# Side-chain swaps in a nanobody against a DUF4168 protein

The target is a DUF4168 domain-containing protein from Cylindrospermopsis, and the sequence used may be a single domain of it. The site is mostly helical, combining a polar, charged stretch with a hydrophobic surface rich in methionine.

Target sequence: MLSKLSKFPLLSIFTAASLIFTFPLNANGQNPAITSSEITNYAQTVMIMEPKRQQAFKEIKTLINTRAIPTIICNDANSIKFLPISAQKIAINYCNEYEETVSQHSLTVDRFNQITAEINNNSVLKERVQKLIMEKMGL

Starting nanobody: QLQLVESGGGLVQAGGSMRLSCAASGSIPPPMAGWHRQAPGKQRELVAAILAIFTFYDDSVKGRFTISRDNTKNTVYLQMNSLKVEDTAVYYCARYVLGDGITTYWGQGTQVTVSS

Here is the predicted structure of the unmutated complex.
Amino acid sequence: MLSKLSKFPLLSIFTAASLIFTFPLNANGQNPAITSSEITNYAQTVMIMEPKRQQAFKEIKTLINTRAIPTIICNDANSIKFLPISAQKIAINYCNEYEETVSQHSLTVDRFNQITAEINNNSVLKERVQKLIMEKMGL
Amino acid sequence: QLQLVESGGGLVQAGGSMRLSCAASGSIPPPMAGWHRQAPGKQRELVAAILAIFTFYDDSVKGRFTISRDNTKNTVYLQMNSLKVEDTAVYYCARYVLGDGITTYWGQGTQVTVSS
């Protein structure tokens, strides 16, 4: 894992939309069941954000050409503040678009991240989201 | 502007393995990608896809084929293991652009022939 990031594209290893790699443990207590409308909103958010995520990664990679790209977590200032200033601006802009897009699809950032975590641990839910994305792509 | 070039096809014995590659030209190729195949006399069918953070596999290839992407090389791969004669087809890579509808960009195709 401590190799150069140019050999480990973030997308090829793990799947979370804007929270690359690691996600927090779920909160204590009972989580509300995920509704069909939330699945639809989640899928649309993921589809819209993926091109933006790839673009931001490529621009940051160009700016830190000879350095490994650290994992960037939008709600973790420490993951951003050690980047060069120009790369910080790209990361902040991406994270603002992420929050806006999640909100435009009737989710909170916390709920989006909770759904992501549940998809990683629930193959039936993962297949439902995957099938919906396939349908929206006409595949 | 966007051009997709497949490589890696050819003749292989049943039970063998082969890796297809699809290099994309252009500064920022669409990240959603897939492999389709068309056997003689049949319609083109989806084999595998990377759609955002998800992968899809046709049931006939699950466990045998693996799609992957290297964004630093703008290249999508299809690793095909345990090949069967029925996998014989022209394999096309695709990139998908989501807008008001879906636009699909196709490669020219590469022949895969599996002999018994």

All complexes are computer models, and the binding outcomes are predicted from them rather than measured. Numbering runs sequentially along each chain, not by an antibody scheme. Each round modifies the parent, the best design so far.

## Round 1

Pro30→Tyr + Tyr96→Phe replaces a CDR1 proline with no lasting contact and a CDR3 tyrosine lying against target Met137 and Leu139. As a result, predicted affinity increases, and both swaps are kept.

Tyr30 grazes target Gln54, while Phe96 retains both hydrophobic partners. The pose shifts, bringing CDR2 further into contact with target Val46 and Glu50, while binder Leu46 and Leu51 leave target Met134. This round cannot apportion the gain.

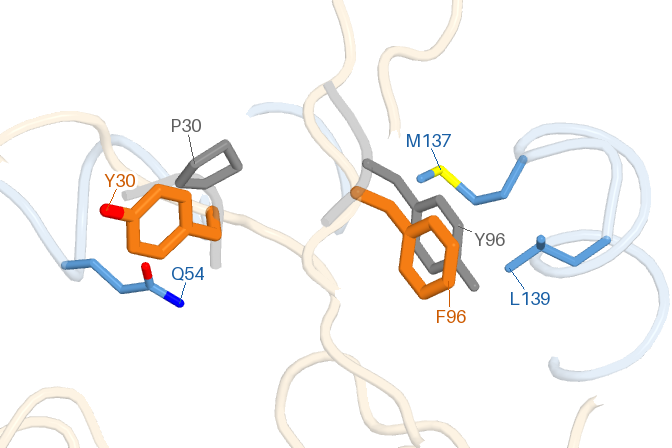
Pro30→Tyr + Tyr96→Phe, with old side chains in gray, new ones in orange, and target Gln54, Met137 and Leu139 in blue. These views use one predicted model apiece and draw its polar contacts as dashes; the text follows the consensus of the predictions, so the two can differ.

## Round 2

Pro29→Asn + Ile53→Glu alters a CDR1 residue resting on target Pro51 and Gln55 and a CDR2 residue touching target Leu11. The expectation is that the pair strengthens binding, and the variant becomes the parent.

Asn29 keeps the proline's contacts and adds a hydrogen bond to target Gln55, a plausible benefit of pairing two amides. Glu53 only brushes target Lys126.

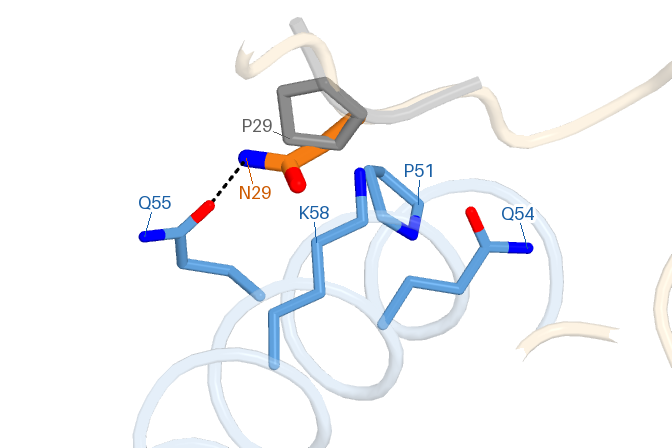
Pro29→Asn beside target Pro51, Gln54, Gln55 and Lys58.

## Round 3

Ala52→Lys + Phe54→Ala changes CDR2, where Ala52 skims target Glu50 and Phe54 nestles among target Tyr42, Val46, Ile119, Lys126, Val129, Gln130 and Ile133. If these swaps were made, binding would be expected to suffer severely, so the parent stays.

The variant cannot be placed reliably. Removing the ring probably empties a largely hydrophobic pocket, though the long lysine may also interfere.

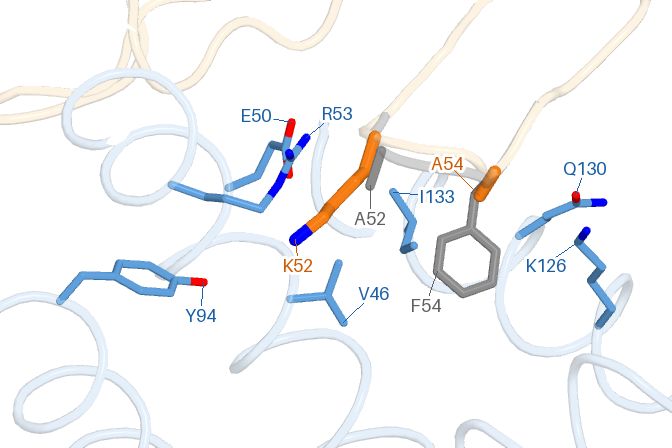
Ala52→Lys + Phe54→Ala laid onto the parent's pose, near target Val46, Glu50, Lys126, Gln130 and Ile133.

## Round 4

Glu53→Ile restores the original residue where glutamate lightly touches target Lys126. As a result, computed affinity decreases, and Glu53 is retained.

Ile53 makes only glancing contact with target Ile119, Asn120 and Lys126. In this parent, a negative charge near the lysine may help, but such faint contacts explain little.

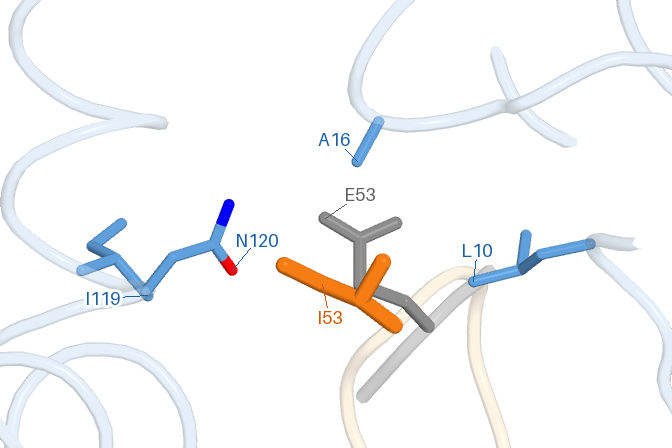
Glu53→Ile, with the parent laid onto the new pose, near target Leu10, Ala16, Ile119 and Asn120.

## Round 5

Thr55→Arg + Phe96→Leu exchanges a CDR2 residue with a backbone hydrogen bond to target Gln130 and the ring covering target Met137 and Leu139. The prediction is that this greatly weakens binding, and neither swap is kept.

Arg55 preserves the backbone bond, whereas Leu96 loses target Met137 and scarcely reaches Leu139. The smaller side chain is a likely cause, although arginine may contribute.

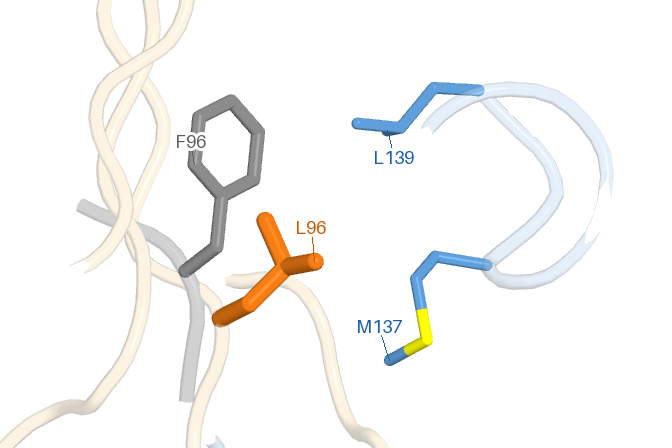
Phe96→Leu beside target Met137 and Leu139.

## Round 6

Tyr30→Thr + Met32→Ile affects CDR1, where Tyr30 has a backbone hydrogen bond to target Gln54 and Met32 spans target Met134, Met137 and Leu139. With these swaps, modelled binding would be badly compromised, so the parent stands.

Thr30 loses the bond, Ile32 reaches only target Met137, and the salt bridge from framework Arg69 to target Glu50 disappears. The shorter, β-branched side chains may fit this surface poorly.

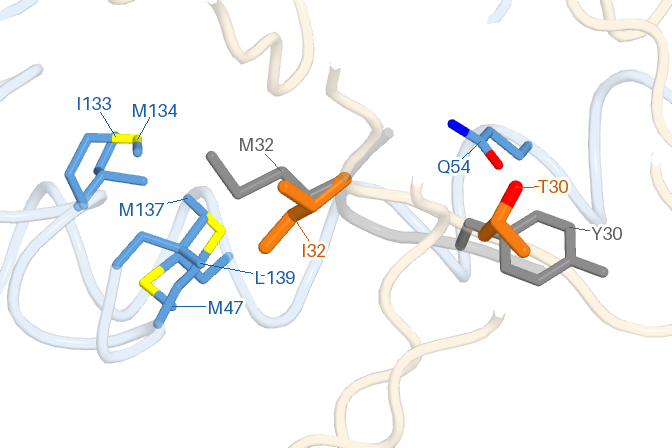
Tyr30→Thr + Met32→Ile near target Gln54, Met134, Met137 and Leu139.

## Round 7

Leu51→Trp enlarges a CDR2 residue enclosed by target Val46, Met47, Glu50 and Ile133. Predicted affinity falls sharply as a result, and Leu51 stays.

No dependable binding pose emerges. The space that accommodates leucine is probably too tight for an indole ring.

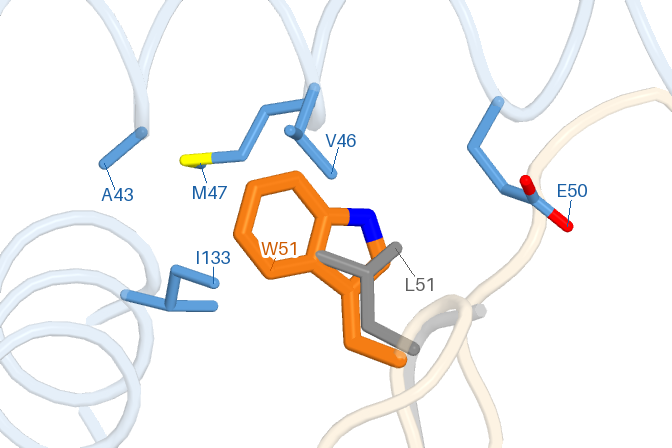
Leu51→Trp laid onto the parent's pose, among target Ala43, Val46, Met47, Glu50 and Ile133.

## Round 8

Phe96→Glu + Leu98→Met changes CDR3, where Phe96 lies on target Met137 and Leu139, and Leu98 grazes target Met47 and Met137. The pair is expected to weaken binding and is dropped.

Met98 sits more fully against both methionines, but Glu96 and binder Met32 lose target Leu139. Placing a carboxylate on a nonpolar patch probably outweighs any improved packing.

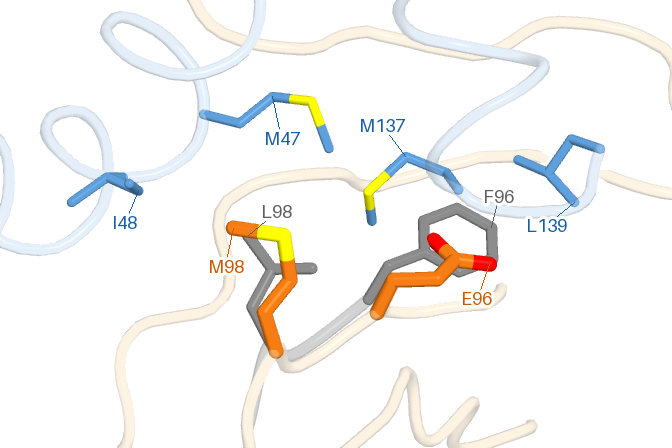
Phe96→Glu + Leu98→Met near target Met47, Ile48, Met137 and Leu139.

## Round 9

Pro31→Trp + Thr55→Asp replaces a CDR1 proline set against target Pro51 and the threonine with a backbone bond to target Gln130. If both were made, predicted binding would be heavily impaired, so the parent is unchanged.

The model settles on no trustworthy arrangement. Tryptophan's bulk or aspartate's charge could be responsible.

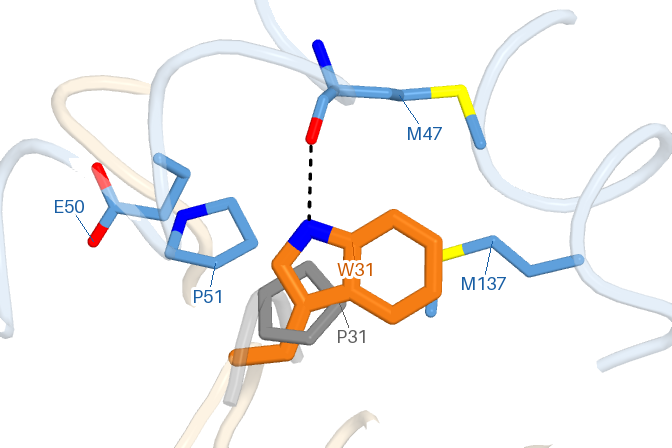
Pro31→Trp near target Met47, Glu50, Pro51 and Met137.

## Round 10

Pro31→Val changes only the proline that contacts target Pro51. As a result, predicted affinity increases greatly, and the variant becomes the parent.

Val31 lies against target Met47 and Met137, whose flexible nonpolar side chains probably suit a compact hydrophobic partner. Losing proline may also let CDR1 resettle: Ser27 gains a hydrogen bond to target Lys58, and Tyr30 now leans on target Gln54. The gain comes despite binder Met32 leaving target Leu139 and binder Leu51 leaving target Met47.

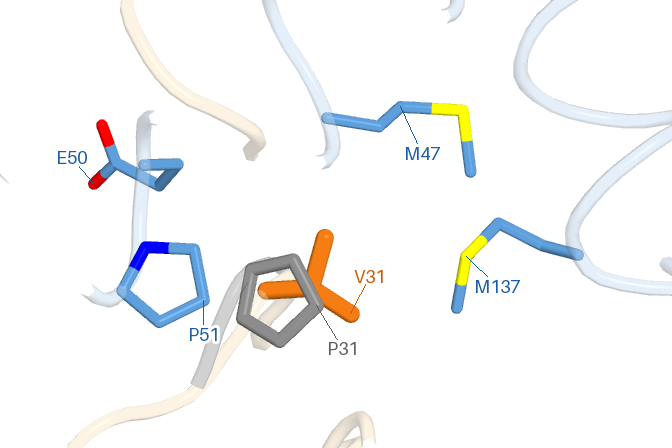
Pro31→Val near target Met47, Glu50, Pro51 and Met137.

## Round 11

Glu53→Ile recurs in the new parent, where the glutamate skims target Ala16 and Ser18. The expectation is that binding is essentially unchanged, and Glu53 remains.

Ile53 rests on target Leu11. Glutamate no longer contacts target Lys126 in this parent, which may explain the difference from round 4.

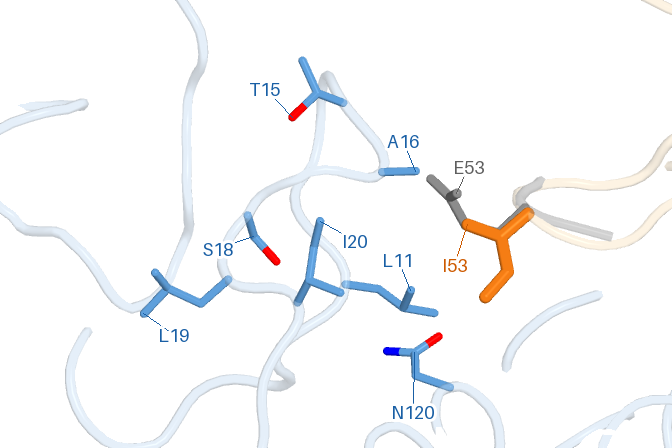
Glu53→Ile near target Leu11, Ala16, Ser18 and Asn120.

## Round 12

Phe96→Tyr returns a hydroxyl to the ring on target Met137 and Leu139. With this swap, computed binding would be about the same, so the parent keeps Phe96.

Tyr96 holds both contacts, suggesting that the ring is what matters. This indirectly points to Tyr30 as the useful swap in round 1, although the background differs.

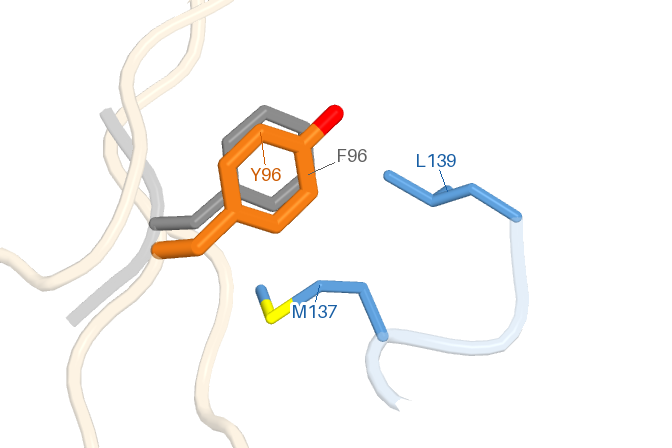
Phe96→Tyr beside target Met137 and Leu139.

## Round 13

Tyr30→Thr + Val31→Trp replaces the tyrosine engaging target Gln54 and the valine on target Met47 and Met137. Modelled affinity drops steeply as a result, and the pair is discarded.

Trp31 touches both methionines and target Pro51, but Thr30 hardly meets target Gln54, and binder Ser27 loses its bond to target Lys58. Either swap could disturb the loop's polar contacts.

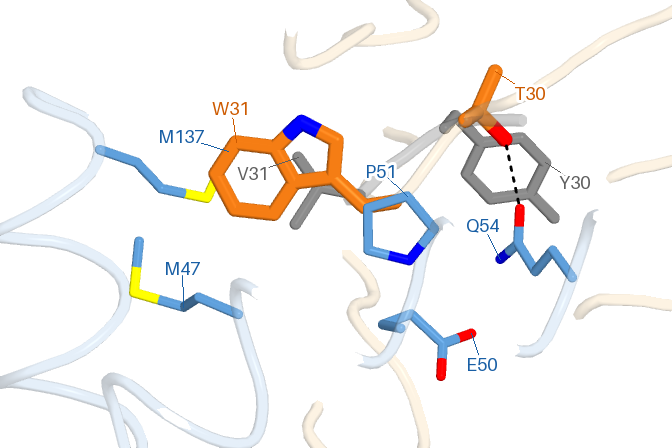
Tyr30→Thr + Val31→Trp near target Met47, Pro51, Gln54 and Met137.

## Round 14

Tyr30→Ser + Val31→Lys alters the same contacts with target Gln54, Met47 and Met137. The prediction is much weaker binding, and the parent is retained.

No convincing complex is obtained. Lysine would bring charge to the methionines and serine would remove the ring, either of which may unseat CDR1.

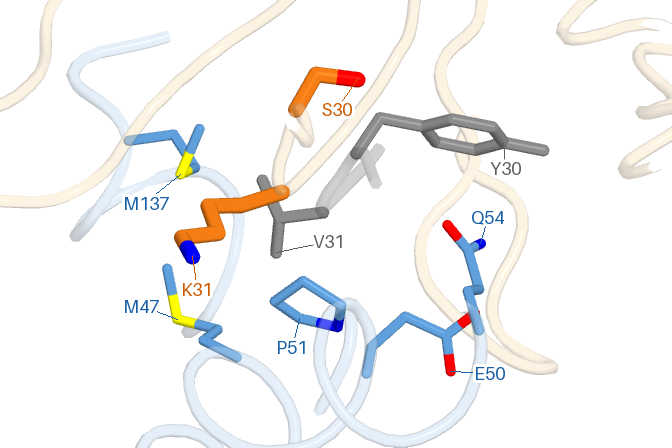
Tyr30→Ser + Val31→Lys near target Met47, Glu50, Gln54 and Met137.

## Round 15

Ser27→Gly + Met32→Phe changes the serine bonded to target Lys58 and the methionine on target Met134 and Met137. If these swaps were made, binding would be expected to deteriorate markedly, so neither is adopted.

Gly27 makes no persistent contact, while Phe32 keeps target Met137 but trades Met134 for Met47 and Pro51. The missing hydrogen bond and the redirected packing may both matter.

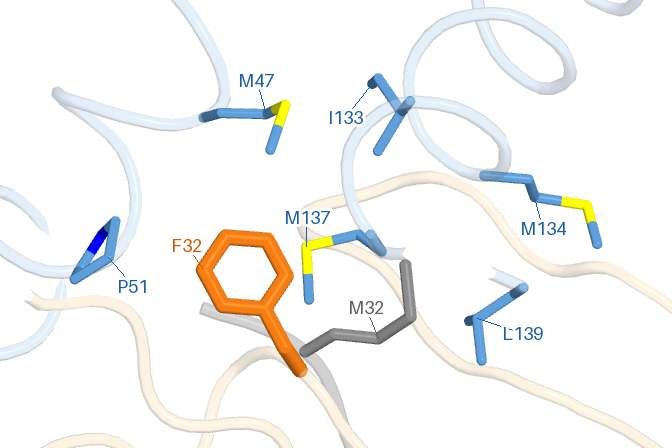
Met32→Phe among target Met47, Pro51, Met134 and Met137.

## Final design and target preferences

The best design comes from round 10 and carries Pro29→Asn + Pro30→Tyr + Pro31→Val + Ile53→Glu + Tyr96→Phe. It is predicted to bind far better than the starting nanobody, with a confidently modelled interface.

Final sequence: QLQLVESGGGLVQAGGSMRLSCAASGSINYVMAGWHRQAPGKQRELVAAILAEFTFYDDSVKGRFTISRDNTKNTVYLQMNSLKVEDTAVYYCARFVLGDGITTYWGQGTQVTVSS

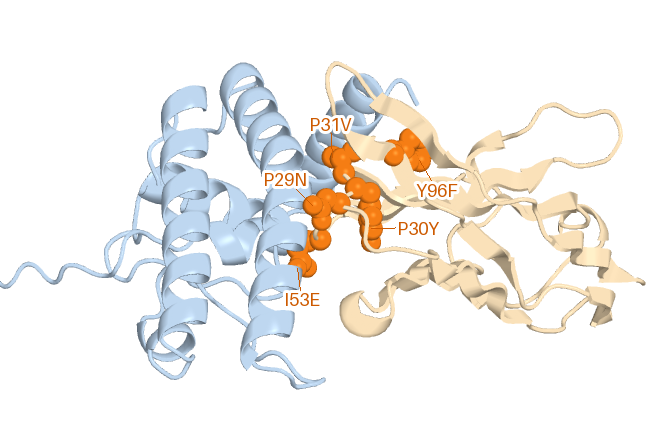
The final complex, with the target pale blue, the binder pale orange, and side chains that differ from the start as orange spheres.

The predictions favor hydrophobic coverage around target Met137: a compact valine at binder position 31, a flexible methionine at 32 and an aromatic ring at 96, supported by Ile102. In CDR2, they favor keeping Phe54 in its pocket and leucine at 51, while position 53 accepts glutamate or isoleucine in the final background.

Along the polar stretch, the favored design hydrogen-bonds through Ser27, Asn29 and Tyr30 to target Lys58, Gln55 and Gln54, respectively, the last by a backbone bond. Framework Arg69 pairs with target Glu50.

The models argue against tryptophan at binder position 51. They also disfavor charge on the methionine patch, smaller residues at 27, 30, 54 or 96, tryptophan at 31 and replacement of Met32, though these cautions rest on paired swaps.